The binder covers a patch of the TniQ protein from Paracoccaceae where an N-terminal loop rich in aromatic residues lies beside a helical surface bearing both positive and negative charges. All structures and binding effects described here come from evaluating computer models of the interface, not from measurement.

Target sequence: MTPNASSYIDFPWLSSPPPRPAPRETLHSFVSRLAASKGVSTSDFYLDMGVSLRSMAILDEEAVAAVARWAGLNAIEMDELLSRTGVPSGNIRMTFRGQIIGSRALRNPEMRGCRKCLAKDAQRNPDFPLKEMVMRGDWLFRDVTICIEHRTPLEVLWTEHTRAMRFDIGSRLSEIAPNHQ

Starting binder sequence: SLKKKIKKTARKGIKKLKKLAKKGNKLAKKILKLVKKARKGGRKSEKFKKKRRKLRRKLYSNPKYELLIQLFDNLIFIIYYYPPYFDEVIEEEE

Modelled complex:
Amino acid sequence: MTPNASSYIDFPWLSSPPPRPAPRETLHSFVSRLAASKGVSTSDFYLDMGVSLRSMAILDEEAVAAVARWAGLNAIEMDELLSRTGVPSGNIRMTFRGQIIGSRALRNPEMRGCRKCLAKDAQRNPDFPLKEMVMRGDWLFRDVTICIEHRTPLEVLWTEHTRAMRFDIGSRLSEIAPNHQ
Amino acid sequence: SLKKKIKKTARKGIKKLKKLAKKGNKLAKKILKLVKKARKGGRKSEKFKKKRRKLRRKLYSNPKYELLIQLFDNLIFIIYYYPPYFDEVIEEEE
Repeated sequence: MTPNASSYIDFPWLSSPPPRPAPRETLHSFVSRLAASKGVSTSDFYLDMGVSLRSMAILDEEAVAAVARWAGLNAIEMDELLSRTGVPSGNIRMTFRGQIIGSRALRNPEMRGCRKCLAKDAQRNPDFPLKEMVMRGDWLFRDVTICIEHRTPLEVLWTEHTRAMRFDIGSRLSEIAPNHQ
Repeated sequence: SLKKKIKKTARKGIKKLKKLAKKGNKLAKKILKLVKKARKGGRKSEKFKKKRRKLRRKLYSNPKYELLIQLFDNLIFIIYYYPPYFDEVIEEEE
């Protein structure tokens, strides 16, 4: 469904390929970047795809399939995103990177991240940093306090009080992006 | 300059859509109608958002609409990130 890269040649800066999943990226981060690339809020993009915040929170099979269709993702790309997000495996467990863990380990209400990673991401496209800024799955763990790339402490980027604040990453990142005109 | 590039992109997109509409392309006509409603406060209205969503779903339903998808997404992107430049282009097209 997503147009291929060759369809953008008439508009060089808009002819960039659609976002593809980035290393260590969560599914929700990817959807937020895709929405940014299409000029809509993440919540409006959920409505475009016909999915709810609840269905995305639990990674409902139909919601995941909708994202794959709208993003043009193959099974390998989607499996990687899911593996980095944490897929429910019963009531109190999740599967992350093939390991079964307690759900509380991944449900930190403090959304942490590495500002150096996010700044480096943003530099790849200074005009449109929200298309590049990636939330990494390892940052979801309560016990992960150090950025594996920069070896600096993770910082609290925001604290969620609603489902929307956890899964509308684009709105949250716009507040911390270095160039948010 | 970035302003010149954005406005040029918007003008080219609108020009291409007008040519397609003249040839009878109904979806190009619908895109143009939606874009004209995006001026100033119109782009924030729930009516605009609802029409944008319906049109996007139609365009994304079939790969044959690839050119129209590109034109649509580029203009919606400009409306979202560069509303004053978009408004200037639309005023020129009057």

In this 94-residue minibinder, helix 1 meets the target's Phe11 and Trp13, helix 3 faces its Asp44, Asp48 and Trp70, and helix 4 runs past its Leu14, Lys38 and Phe128. Each candidate carries mutations made in the best binder design so far and is compared with that design.

The pair p.Ile6Val and p.Gly13Ala makes predicted binding stronger. Both sit in helix 1. The shorter Val6 still rests against the target's Trp13, while Ala13 reaches the target's Phe11, which glycine only grazed. Alanine's methyl group and helix preference may both help, though neither mutation is tried alone. Both are carried forward.

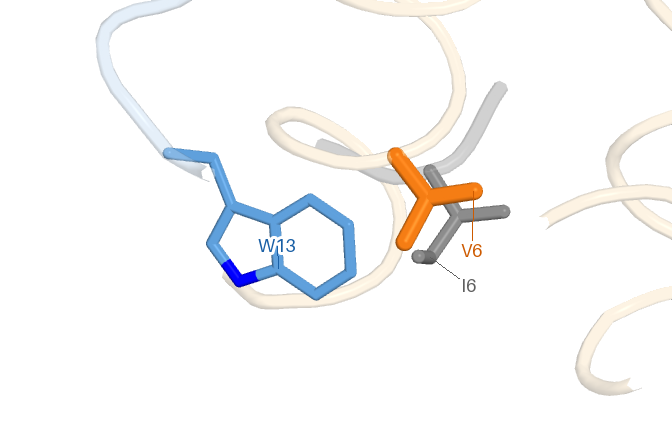
Mutation p.Ile6Val beside the target's Trp13, with the old side chain gray, the new one orange and target residues blue. These views use one predicted model apiece and draw its polar contacts as dashes; some don't hold up in repeat predictions, and the text doesn't count them.

For p.Tyr60Asp with p.Ile76Glu, the computed call is far worse. Tyr60, in helix 3, had hydrogen-bonded to the target's Lys38 and leaned on its Trp70; Ile76, in helix 4, scarcely met the target. The candidate has no reliable modelled placement, so any explanation is tentative, but aspartate cannot replace a ring's reach or surface.

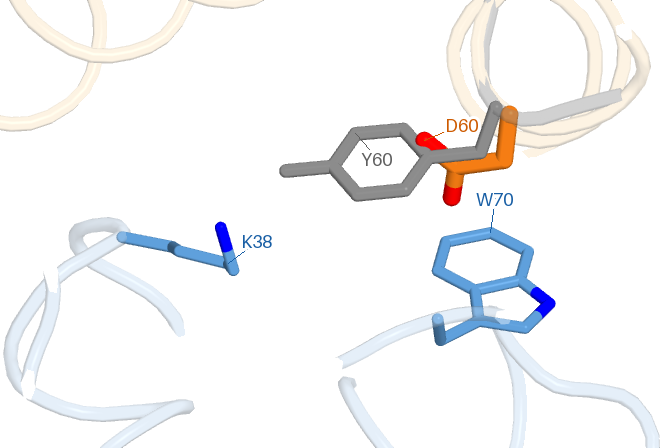
Mutation p.Tyr60Asp near the target's Lys38 and Trp70, with the variant laid onto the earlier design's pose.

Next come p.Thr9Ser and p.Phe77Ala, and the predicted verdict is a gain. In helix 1, position 9 trades the target's Phe11 and Leu14 for its Trp13. In helix 4, position 77 leaves the target's Ser37 and Phe128 for its Leu14. Binder Lys5 also gains a salt bridge to target Asp127. Smaller side chains may let the helices settle more comfortably. Both mutations are kept.

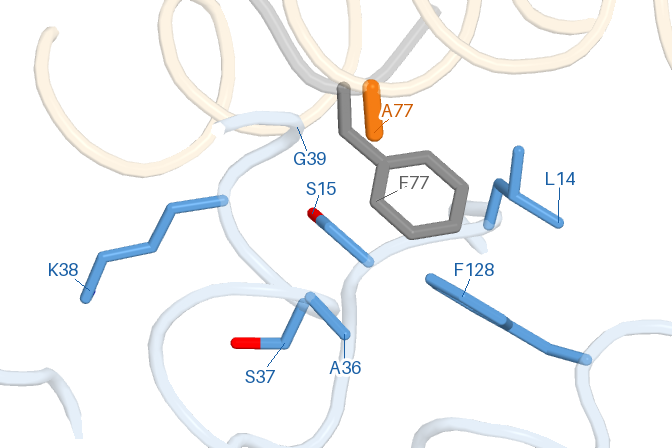
Mutation p.Phe77Ala with the target's Leu14, Ser37 and Phe128.

If p.Lys16Ile and p.Ala77Asn were made, binding would probably be severely compromised. Position 16, in helix 1, loses the target's Phe11. Asn77 adds contact with the target's Trp13 and a hydrogen bond to its Ser37 backbone, but binder Asp73 stops packing against target Lys38. A larger, polar group may be costly in this partly greasy spot, despite its new contacts.

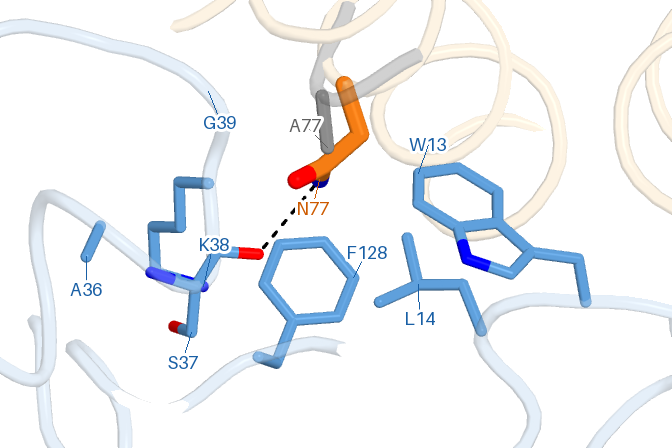
Mutation p.Ala77Asn among the target's Trp13, Leu14 and Ser37.

The binder with p.Glu66Ile and p.Asp73Glu is a far weaker predicted hit than the best design so far. Both lie in helix 4. Ile66 finds the target's Pro3, and Glu73 preserves the salt bridge to its Lys38. Elsewhere, binder Lys5, Asn74 and Ile76 lose contacts with target Asp127, Ser15 and Gly39, respectively. The longer acid may nudge the helix out of position.

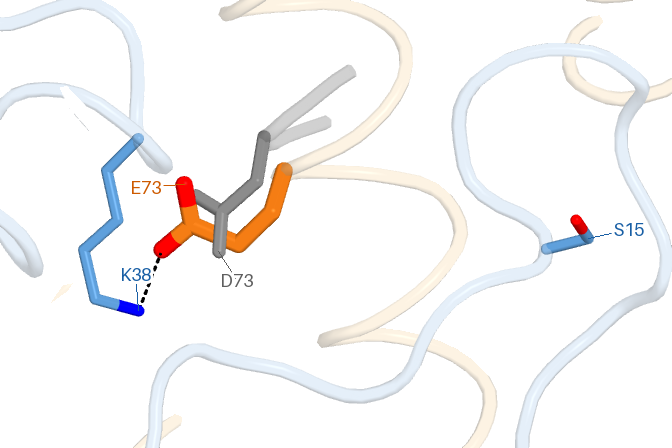
Mutation p.Asp73Glu with the target's Ser15 and Lys38.

Combining p.Arg53Tyr and p.Arg56Met makes modelled binding much weaker. These helix 3 arginines both formed salt bridges with the target's Asp48; Arg53 also paired with its Asp44, and Arg56 hydrogen-bonded to its Lys38 backbone. No convincing docked arrangement emerges, plausibly because neutral replacements leave the acidic patch without key partners.

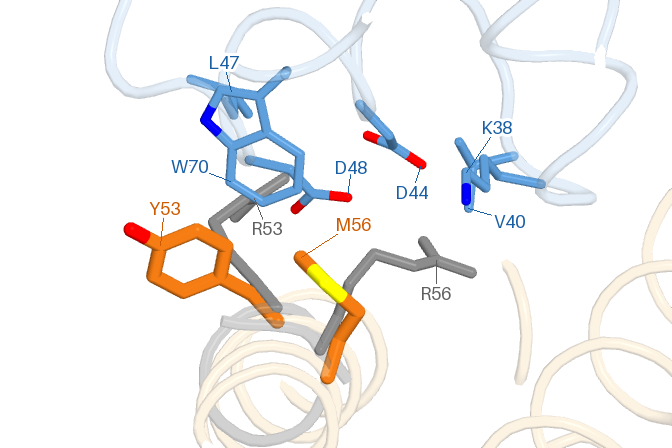
Mutations p.Arg53Tyr and p.Arg56Met facing the target's Lys38, Asp44, Asp48 and Trp70.

For p.Lys5Tyr with p.Tyr60Leu, the predicted call is far worse. Tyrosine lacks the charge that paired Lys5 with the target's Asp127. Leucine, though hydrophobic, lacks the hydroxyl for bonding to the target's Lys38 and the ring that met its Trp70. Either loss could matter, and the candidate's position is too uncertain to tell.

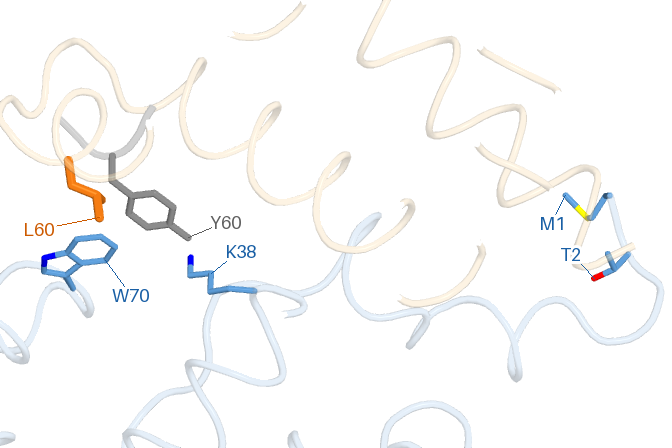
Mutation p.Tyr60Leu near the target's Lys38 and Trp70.

With p.Arg56Lys and p.Ala77Tyr, the computed verdict is a heavy loss. No dependable complex is modelled. Lysine keeps the charge facing the target's Asp48 but offers fewer hydrogen-bonding options than arginine. Tyrosine restores a bulky ring where alanine met the target's Leu14, so crowding is a reasonable suspicion.

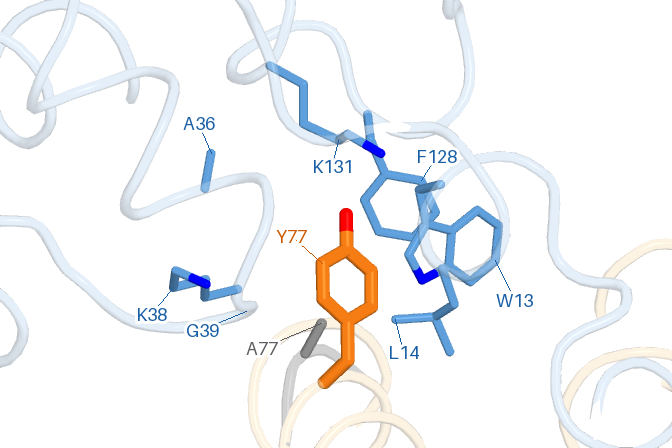
Mutation p.Ala77Tyr among the target's Trp13, Leu14 and Phe128.

If p.Lys16Ile and p.Arg43His were made, binding would be expected to improve. Ile16 again gives up the target's Phe11, and loop position 43 has no lasting target contact before or after. Binder Lys5 and Lys8 now touch target Pro12, and binder Ser9 gains target Phe11, so the benefit may be indirect. Both mutations are kept. Ile16's presence here points to Asn77 as the likelier cause of the earlier decline.

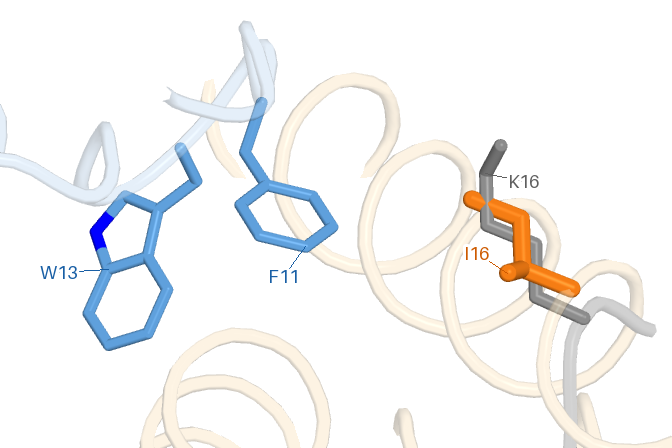
Mutation p.Lys16Ile near the target's Phe11 and Trp13.

The binder with p.Lys5Gln and p.Arg56Trp is a weaker predicted hit. Gln5 loses the salt bridge to the target's Asp127. Trp56 lies against the target's Phe45, Asp48 and Trp70, but forfeits arginine's salt bridge and backbone hydrogen bond. Added aromatic surface apparently does not repay the lost polar interactions.

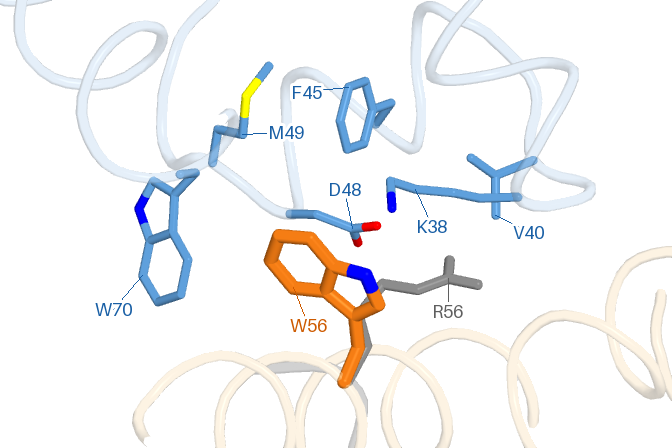
Mutation p.Arg56Trp with the target's Phe45, Asp48 and Trp70.

Together, p.Arg57Ser and p.Tyr81Val make predicted binding much weaker. Arg57, in helix 3, hydrogen-bonded to the backbone of the target's Leu47 and Asp48 and lay against its Trp70. Tyr81, in helix 4, nestled among the target's Trp13, Ala36 and Phe128, bonding to the Ala36 backbone. Both replacements only brush the target and seem too short for these roles.

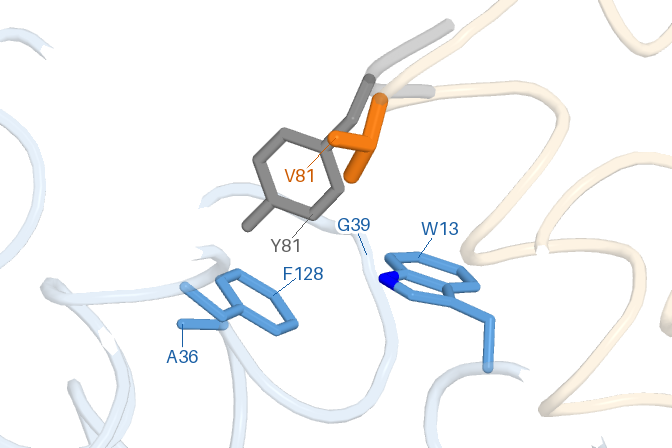
Mutation p.Tyr81Val with the target's Trp13, Ala36 and Phe128.

For p.Lys8Arg with p.Asp73Tyr, the modelled call is far worse. The candidate finds no trustworthy fit. The first mutation conserves charge where helix 1 meets the target's Pro12. The second replaces the acid paired with the target's Lys38 by a large neutral ring, making it the stronger suspect.

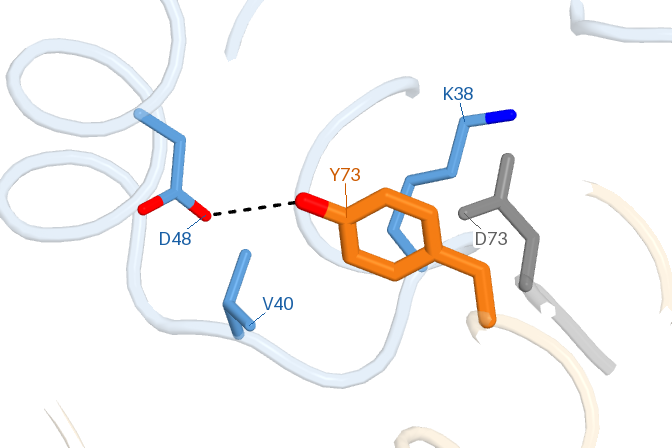
Mutation p.Asp73Tyr with the target's Lys38, Val40 and Asp48.

With p.Lys12Ala and p.Ala77Val, the predicted verdict is a loss. Ala12, in helix 1, keeps the target's Phe11 but loses its Ile9 and the hydrogen bond to its Asp10 backbone. Val77 shifts from the target's Trp13 to its Ser37, Lys38 and Phe128. Binder residues 5, 6 and 9 also shed contacts, suggesting that helix 1 loosens.

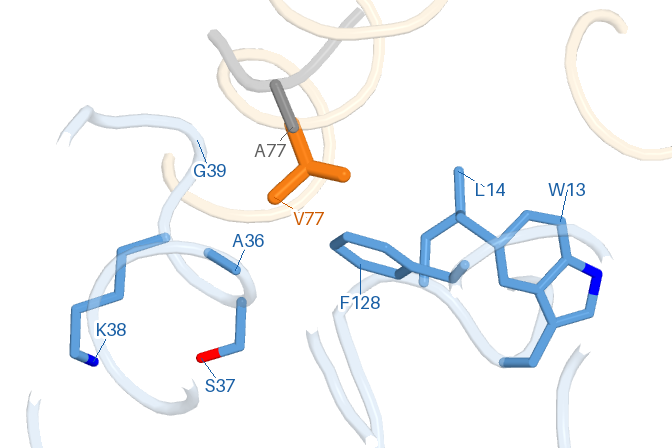
Mutation p.Ala77Val among the target's Trp13, Ser37, Lys38 and Phe128.

If p.Lys12Leu and p.Arg56Lys were made, binding would probably be compromised. Leu12, like alanine, keeps only the target's Phe11. Lys56 retains the salt bridge to the target's Asp48 but loses the bond to its Lys38 backbone. Each position thus surrenders a backbone hydrogen bond, which may explain why preserving packing and that salt bridge falls short.

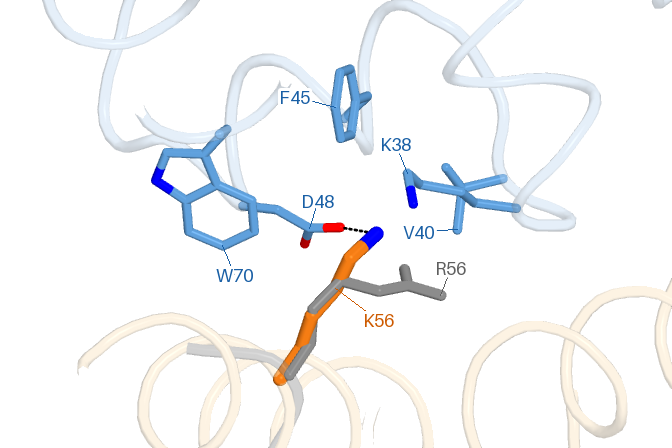
Mutation p.Arg56Lys with the target's Lys38, Asp48 and Trp70.

The binder with p.Glu66Ser and p.Tyr81Met is a weaker predicted hit. Position 66 exchanges a glancing touch on the target's Tyr8 for contact with its Pro3. Met81 still reaches the target's Trp13 and Phe128, but loses its Ala36 and the backbone hydrogen bond there. Methionine seems to reproduce only part of tyrosine's role.

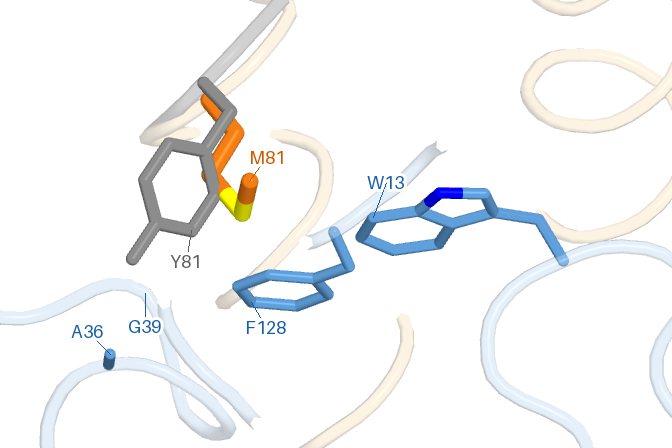
Mutation p.Tyr81Met with the target's Trp13, Ala36 and Phe128.

The pair p.Tyr60His and p.Asp73Tyr makes computed binding much weaker. Both original residues engaged the target's Lys38, Tyr60 by a hydrogen bond and Asp73 by a salt bridge. Histidine is shorter than tyrosine, and Tyr73 is uncharged. The placement is again unreliable, possibly because both partners of that lysine are disturbed.

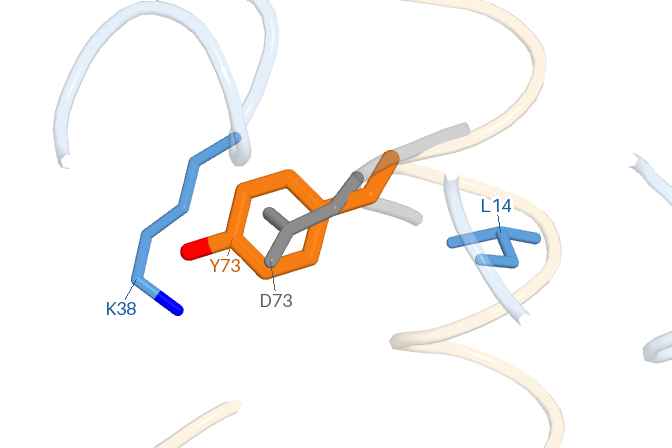
Mutation p.Asp73Tyr with the target's Leu14 and Lys38.

The best design overall carries p.Ile6Val, p.Thr9Ser, p.Gly13Ala, p.Lys16Ile, p.Arg43His and p.Phe77Ala. It is predicted to bind far better than the starting design, with a confidently modelled interface.

Final binder sequence: SLKKKVKKSARKAIKILKKLAKKGNKLAKKILKLVKKARKGGHKSEKFKKKRRKLRRKLYSNPKYELLIQLFDNLIAIIYYYPPYFDEVIEEEE

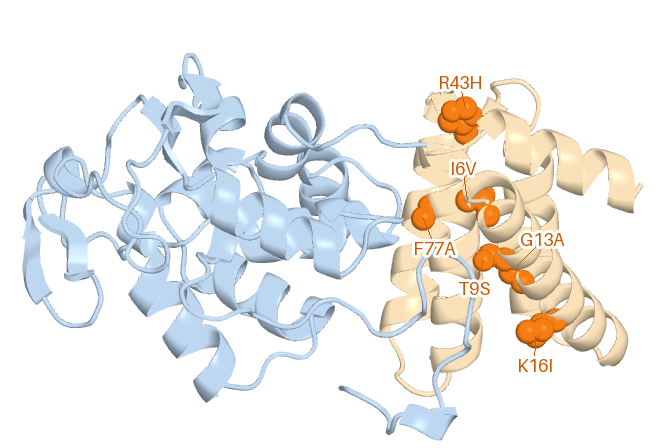
The final complex, with the target pale blue, the binder pale orange and side chains that differ from the start as orange spheres.

Because the mutations come in pairs, preferences at single positions remain inferences. Against the target's Asp44, Asp48 and Trp70, the predictions favor arginines at binder positions 53, 56 and 57, which together supply salt bridges, packing and bonds to the target backbone. Around the target's Lys38, they favor binder Tyr60 and the short acid Asp73. At binder position 81, they favor tyrosine, whose ring meets target Trp13 and Phe128 while its hydroxyl can reach the Ala36 backbone.

Along the target's aromatic loop, they favor small residues at binder positions 6, 9, 13 and 77, with binder Lys5 and Lys12 reaching target Asp127 and the Asp10 backbone. Binder Gln70 and Asn74, never varied, add hydrogen bonds to that loop. The changes to avoid, on these predictions, are enlarging position 77, removing the partners of the target's Lys38, and trading salt bridges or backbone hydrogen bonds for hydrophobic surface.